# Designing a small binder for a PIN family toxin

A tryptophan stands out on the surface of our target, a putative PIN family toxin from a toxin-antitoxin system of Actinomycetota. Two helices of an 81-residue minibinder gather around it, while the loop between them lies against a neighboring patch. All the complexes here are models, and every binding outcome is predicted from them rather than measured.

The target sequence: MISAVLDTNTTVSGVGWGGTPGALLDATLAGHCEIVTSPALLDELRRVLSYPKLQAVIGDADELIELLALAAVVVAPTETVELARDPDDDRLIEAALGANADVIVTGDQDLLSLGHIDEIQVLTPREFLEALRPDS

The starting binder: SPELVEKYQEKAEEMFEIIKDLIEEYGGNMDGLSAENFLEAGAYQIELAMKAEGATEEDLEIIREKIEEMKEYVKELLAAQ

Backbone model:
Amino acid sequence: MISAVLDTNTTVSGVGWGGTPGALLDATLAGHCEIVTSPALLDELRRVLSYPKLQAVIGDADELIELLALAAVVVAPTETVELARDPDDDRLIEAALGANADVIVTGDQDLLSLGHIDEIQVLTPREFLEALRPDS
Amino acid sequence: SPELVEKYQEKAEEMFEIIKDLIEEYGGNMDGLSAENFLEAGAYQIELAMKAEGATEEDLEIIREKIEEMKEYVKELLAAQ
């Protein structure tokens, strides 16, 4: 089972525009992957989901956060990093390192250009979903 | 399927309106949400949803063309900031 940390763009877009709301949560609940998150990433997501136009599309932010807390592995990273140009990306890396996740899922070209961080691959959402599918 | 294309054109426009507000209100970034990265991730999610509902390659191409127009507009809006 592959474990991944998702950036906020991927989480929000998947819930809002992935057809069935919470398609990534559905994949996690079905056991196709393990989603890793952290208190810092959940706080970030809660702030973003408090934006009224997103609430109109996605619904109650508290309900989504509760589902993630039940379905995802929540880690509290013990070390901080200063590896990314954007400090918000450091929170993503910290969660992945803290859980020894297999993948960071992001569309951020600065992170993607790294290719990997230690043993952790940096993949786009498309690459990640392709990695979840067995051949044929 | 004209109905499937119409449905997802509406969803793409909904996403685009949110992205325009993100640029106007916050300069293109709000916490971990970025106008360009959100558009890229959302475009892919729309394609996945369309495929799951049986979209043909022709259906997908119509949506891809609309998304490319949105990407160009987002670049222009960000450049104007």

That tryptophan is the target's Trp17. Substitutions are always in the binder, and each variant is compared with the parent sequence, meaning the best design so far.

1. How should a variant taking glutamate 14 to leucine, leucine 33 to phenylalanine and leucine 48 to glutamine rank? Glu14 hydrogen-bonds to target Trp17, Leu33 rests against target Asn9, Val12 and Val48, and Leu48 meets target Leu129. The prediction puts it far below the parent sequence. No reliable pose emerges, and the three effects cannot be separated.

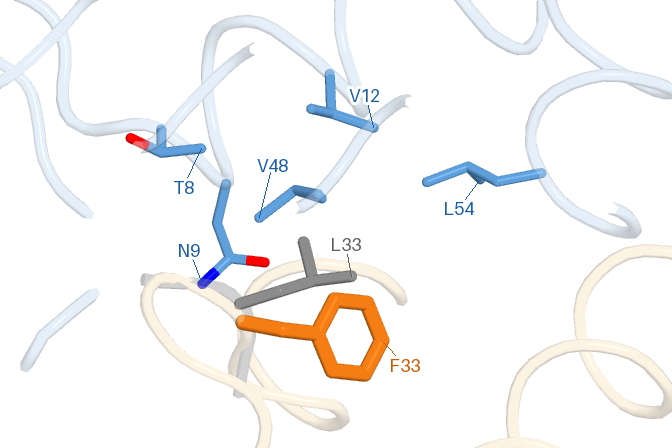
Leucine 33 to phenylalanine, with the old side chain gray, the new one orange, and target residues including Asn9, Val12 and Val48 blue. These views use one predicted model apiece and draw its polar contacts as dashes; the discussion ignores those that don't recur across predictions.

2. Is binding preserved, improved or reduced on changing glycine 32 to aspartate? This loop glycine's backbone hydrogen-bonds to target Asn9. Predicted binding is greatly reduced, with no dependable placement. The loop may need glycine's small size or unusual backbone freedom.

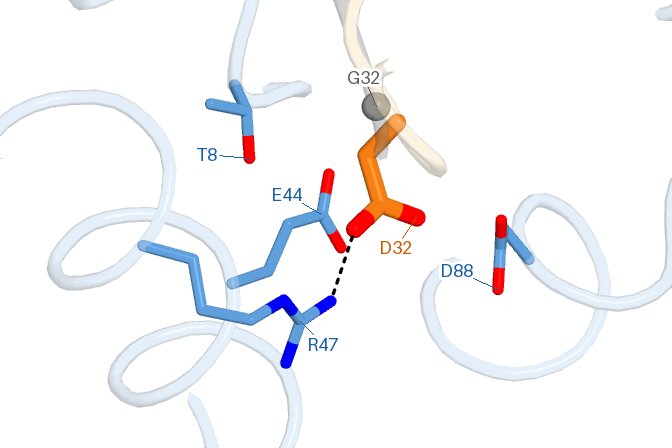
Glycine 32 to aspartate, near target Glu44, Arg47 and Asp88.

3. If we change tyrosine 26 to glutamate and tyrosine 44 to aspartate, do we lose affinity? The first ring touches target Tyr51, the second target Pro125, Arg126 and Leu129. No, predicted affinity rises, and both substitutions carry forward. Glu26 makes no lasting contact, while Asp44 forms a salt bridge with target Arg126 and hydrogen bonds to its backbone and to Thr124. That pairing plausibly helps, though neither substitution is tested alone.

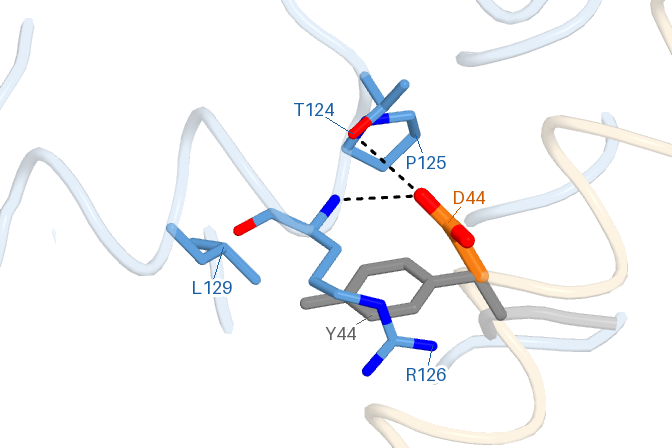
Tyrosine 44 to aspartate, beside target Thr124, Pro125 and Arg126.

4. What is the likely effect of changing glutamine 45 to histidine? This second-helix glutamine hydrogen-bonds to the backbone of target Thr10 and touches Ser13 and Gly14. Likely no real change, by the prediction, so the parent sequence stays. Histidine keeps those contacts and adds a bond to the backbone of target Gly14, apparently without net benefit.

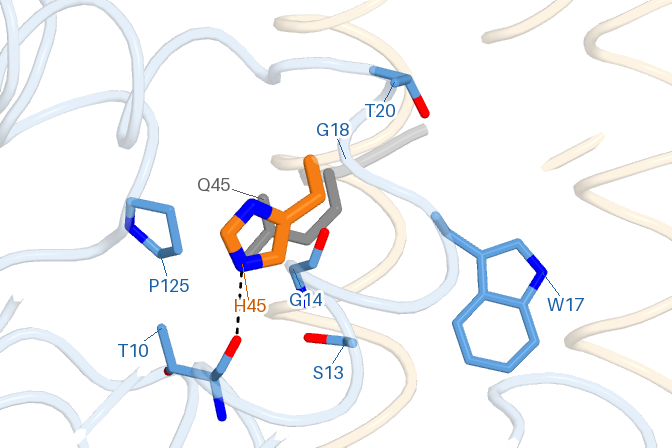
Glutamine 45 to histidine, among target Thr10, Ser13 and Gly14.

5. Would changing asparagine 37 to methionine make a stronger or a weaker candidate? From the second helix, Asn37 hydrogen-bonds to target Asp7 and the backbones of Gly107 and Asp108. Much weaker, the model suggests. Losing those bonds may matter in this parent sequence, but without a trustworthy pose the cause stays open.

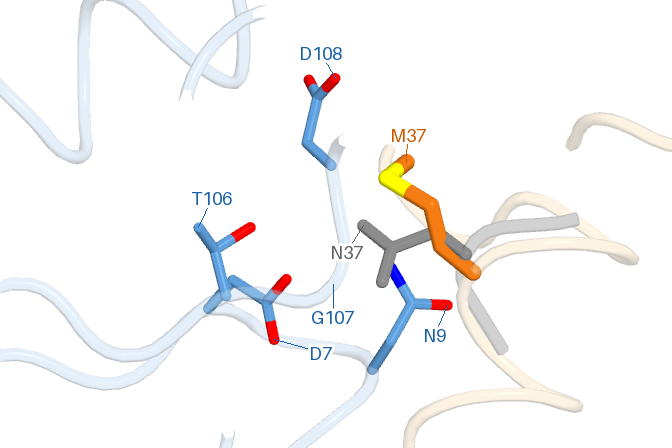
Asparagine 37 to methionine, near target Asp7, Gly107 and Asp108.

6. Where should we rank glutamate 14 to methionine? On the first helix, Glu14 hydrogen-bonds to target Trp17 and leans on Val57. It falls far below the parent sequence in predicted binding and finds no settled position. A carboxylate readily accepts a hydrogen bond from tryptophan's ring NH, and methionine is probably a poor stand-in.

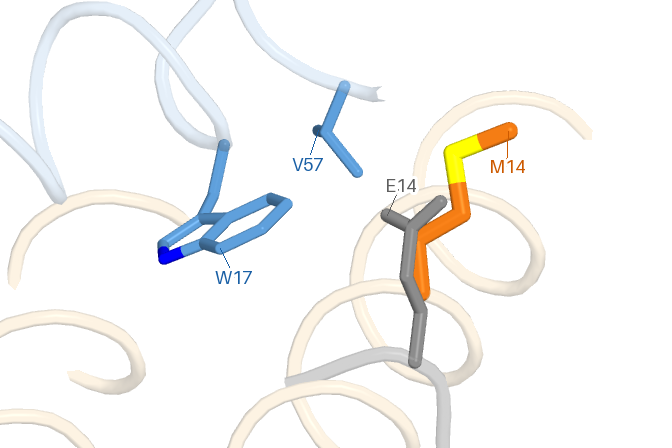
Glutamate 14 to methionine, beside target Trp17 and Val57.

7. Is binding preserved, improved or reduced after changing asparagine 37 to methionine, leucine 48 to phenylalanine and glutamate 69 to lysine? Asn37 bonds to target Asp7, Gly107 and Asp108, Leu48 touches target Pro125, Arg126 and Leu129, and Glu69 has no steady partner. Predicted binding improves, and this becomes the parent sequence. Met37 lies against target Asn9, Gly107 and Asp108, Phe48 reaches target Ala23, Leu129 and Leu132, and Lys69 stays free. The ring may suit that nonpolar patch, though its share is not isolated. Notice that Met37, harmful alone, is accommodated in this company.

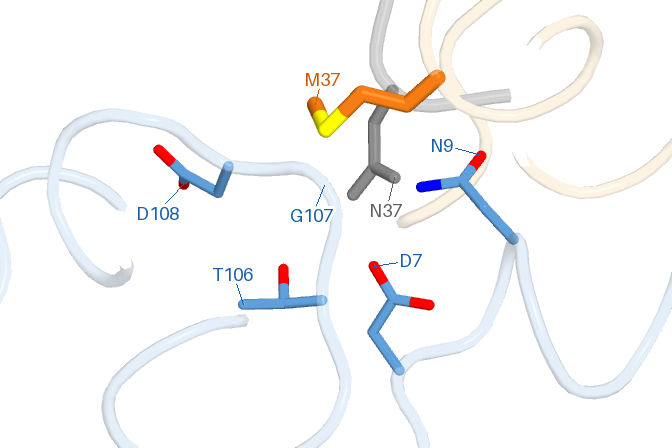
Asparagine 37 to methionine, with target Asn9, Gly107 and Asp108.

8. Do we lose affinity by taking glutamate 3 to alanine, aspartate 44 to phenylalanine and alanine 52 to lysine? Only Asp44 has a steady partner, target Arg126. Yes, predicted affinity falls sharply, leaving no convincing pose. Removing the salt bridge is a reasonable suspect, although the other substitutions may contribute.

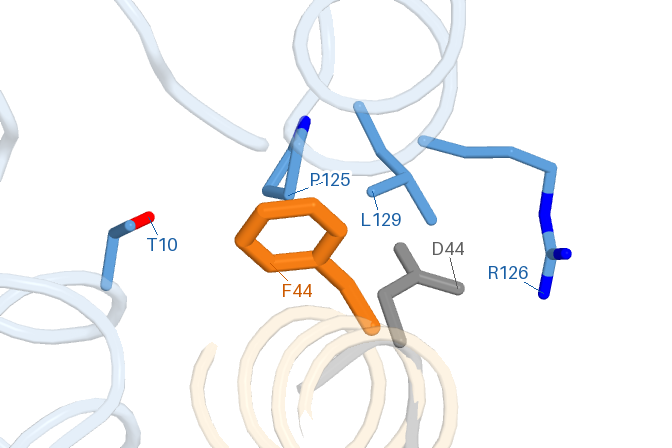
Aspartate 44 to phenylalanine, near target Pro125, Arg126 and Leu129.

9. What should we expect from glutamate 14 to glycine with glutamate 25 to serine? These first-helix residues hydrogen-bond to target Trp17 and Tyr51, respectively. A loss in binding is predicted. Ser25 keeps its bond, but Gly14 loses touch with the target, and binder Lys11 and Ile46 also release Trp17. A loosened hold on the tryptophan is the likely cause.

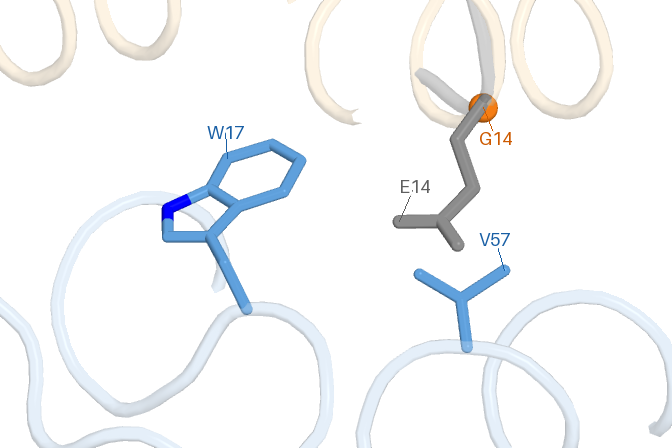
Glutamate 14 to glycine, beside target Trp17 and Val57.

10. Is the candidate stronger or weaker with glutamate 25 to isoleucine, leucine 33 to isoleucine and glutamate 47 to alanine? Glu25 bonds to target Tyr51, Leu33 touches target Asn9 and Val48, and Glu47 pairs with target Arg126. Far weaker, it seems from the model, which cannot place it securely. Lost polar partners or isoleucine's branching near the backbone could be responsible.

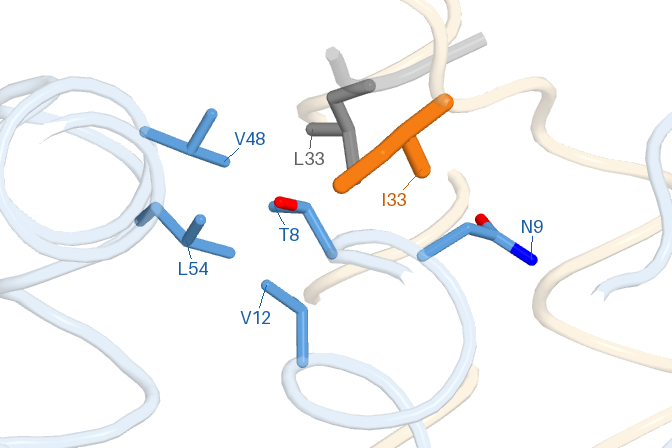
Leucine 33 to isoleucine, among target Asn9, Val12 and Val48.

11. How does glutamate 25 to lysine with glycine 32 to proline rank? Glu25 bonds to target Tyr51, and the Gly32 backbone to target Asn9. Its computed standing is far below the parent sequence, with no reliable pose. Rigid proline may distort the loop, though the charge reversal could also hurt.

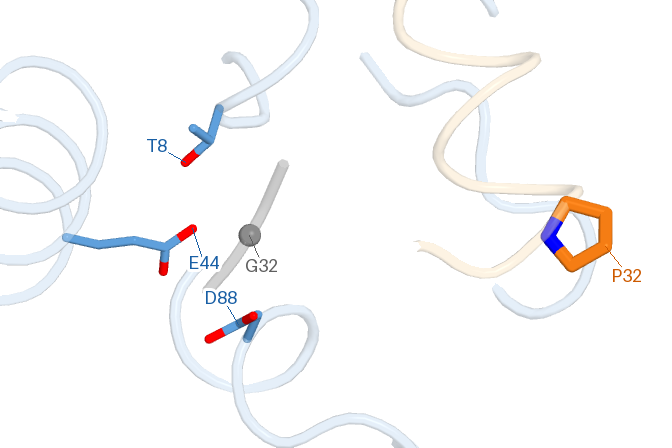
Glycine 32 to proline, laid onto the earlier design's pose near target Thr8, Glu44 and Asp88.

12. Does changing methionine 30 to leucine preserve, improve or reduce binding? This loop methionine rests on target Val48 and Tyr51. Predicted binding improves greatly, and the substitution carries forward. Leu30 touches only Tyr51, while binder Asp31 gains contact with target Glu44. The less flexible leucine may settle the loop, but the contacts do not explain so large a gain.

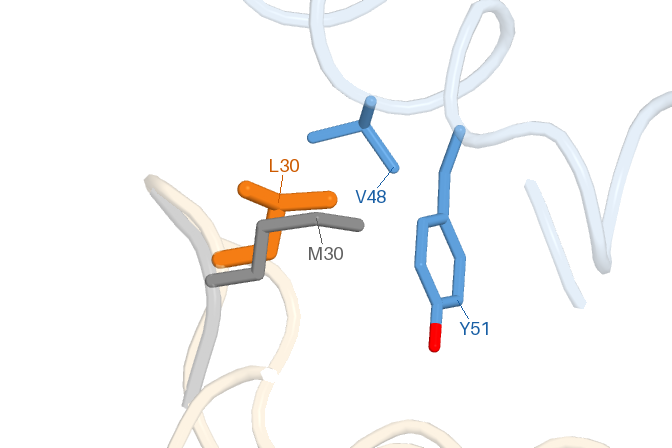
Methionine 30 to leucine, beside target Val48 and Tyr51.

13. If we change aspartate 21 to tyrosine and leucine 33 to tyrosine, do we lose affinity? Asp21 forms a salt bridge with target Lys53, and Leu33 nestles among target Asn9, Val12 and Val48. Yes, modeled affinity drops steeply, and the pose becomes uncertain. A broken charge pair, crowding at the loop, or both could account for it.

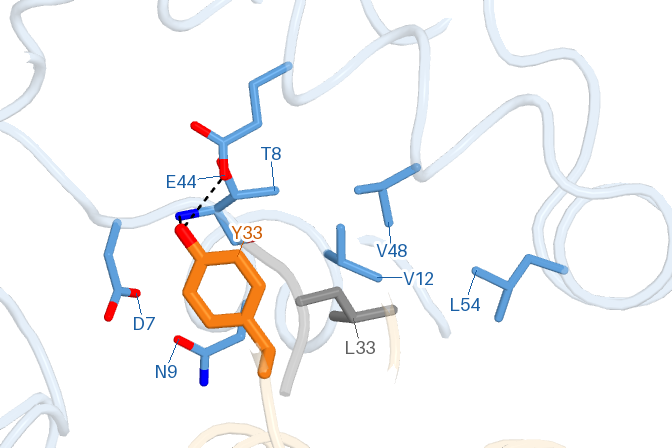
Leucine 33 to tyrosine, among target Asn9, Val12 and Val48.

14. What is the likely effect of isoleucine 18 to valine with glutamine 45 to histidine? Ile18 touches target Trp17, Leu54 and Val57, while Gln45 bonds to the backbone of target Thr10. Likely a loss, the prediction says. Val18 no longer reaches Trp17, binder Lys11 and Glu14 lose their bonds to it, and His45 lacks the Thr10 bond. Since histidine alone is neutral in an earlier parent sequence, suspicion leans toward the shorter valine.

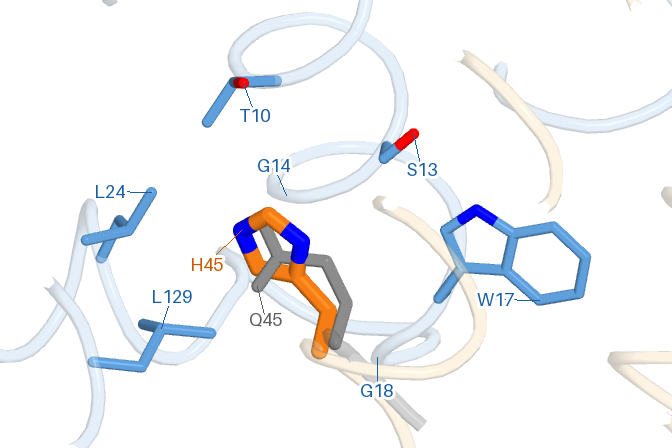
Glutamine 45 to histidine, near target Thr10, Ser13, Gly14 and Leu129.

15. Would glutamate 3 to alanine, together with isoleucine 18 to valine and glutamine 45 to histidine, give a stronger or a weaker candidate? Glu3 has no regular target contact, while Ile18 and Gln45 meet target Trp17 and Thr10. Weaker than the parent sequence, the model indicates. Ala3 also sits apart, and the same Trp17 contacts disappear, suggesting the same cause.

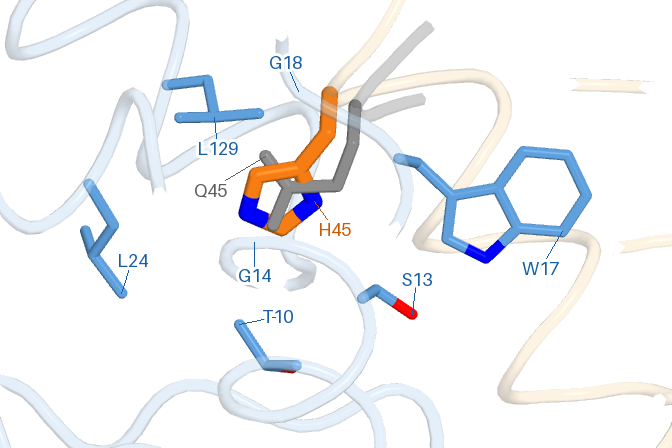
Glutamine 45 to histidine, with target Thr10, Gly14 and Trp17.

16. How should lysine 71 to arginine be ranked? This third-helix lysine makes no sustained contact with the target. The variant is predicted to fall far below the parent sequence. Arg71 makes none either, yet binder Glu14, Leu22 and Leu33 lose interactions with target Trp17, Tyr51 and Val12, respectively. The contacts do not reveal why this mild substitution acts at a distance.

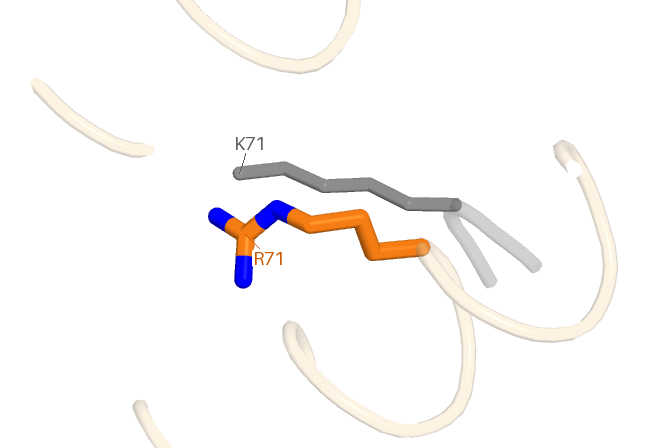
Lysine 71 to arginine, with no target residue close enough to draw.

The best design is variant 12, predicted to bind far better than the start, with a confidently modeled interface. It carries Glu26, Leu30, Met37, Asp44, Phe48 and Lys69.

Its sequence: SPELVEKYQEKAEEMFEIIKDLIEEEGGNLDGLSAEMFLEAGADQIEFAMKAEGATEEDLEIIREKIEKMKEYVKELLAAQ

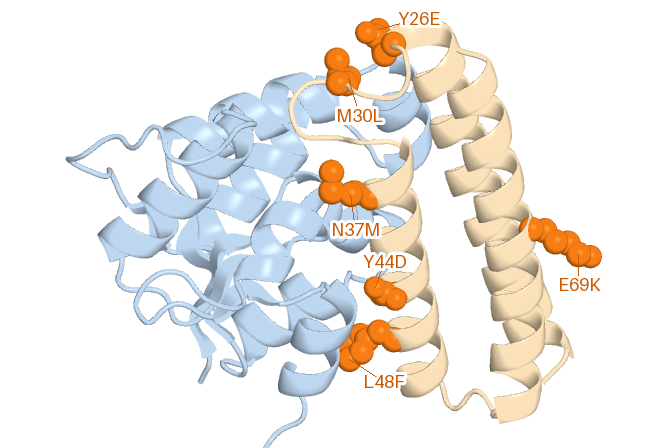
The whole final complex, with the target pale blue, the binder pale orange and side chains that differ from the start as orange spheres.

So what does this target want from a binder? The predictions favor enclosing its Trp17 with a hydrogen-bonding glutamate at binder position 14 and the nonpolar Met15, Ile18, Phe38 and Ile46. In the binder's loop, they favor leucine at 30 against target Tyr51, with glycine at 32 and leucine at 33 beside target Asn9. They also favor designs whose acidic side chains face the target's positive charges: Asp21 and Glu25 toward Lys53, Asp31 toward Arg47, and Asp44 and Glu47 toward Arg126. An aromatic ring at binder position 48 appears to suit target Ala23 and Leu129, though it is tested only in combination.

The predictions argue against replacing binder Glu14 or Gly32, and against introducing Met37 or Arg71 alone. More tentatively, because other substitutions come with them, they discourage shortening Ile18, reshaping Leu33 and removing the acids that pair with the target's Lys53 and Arg126.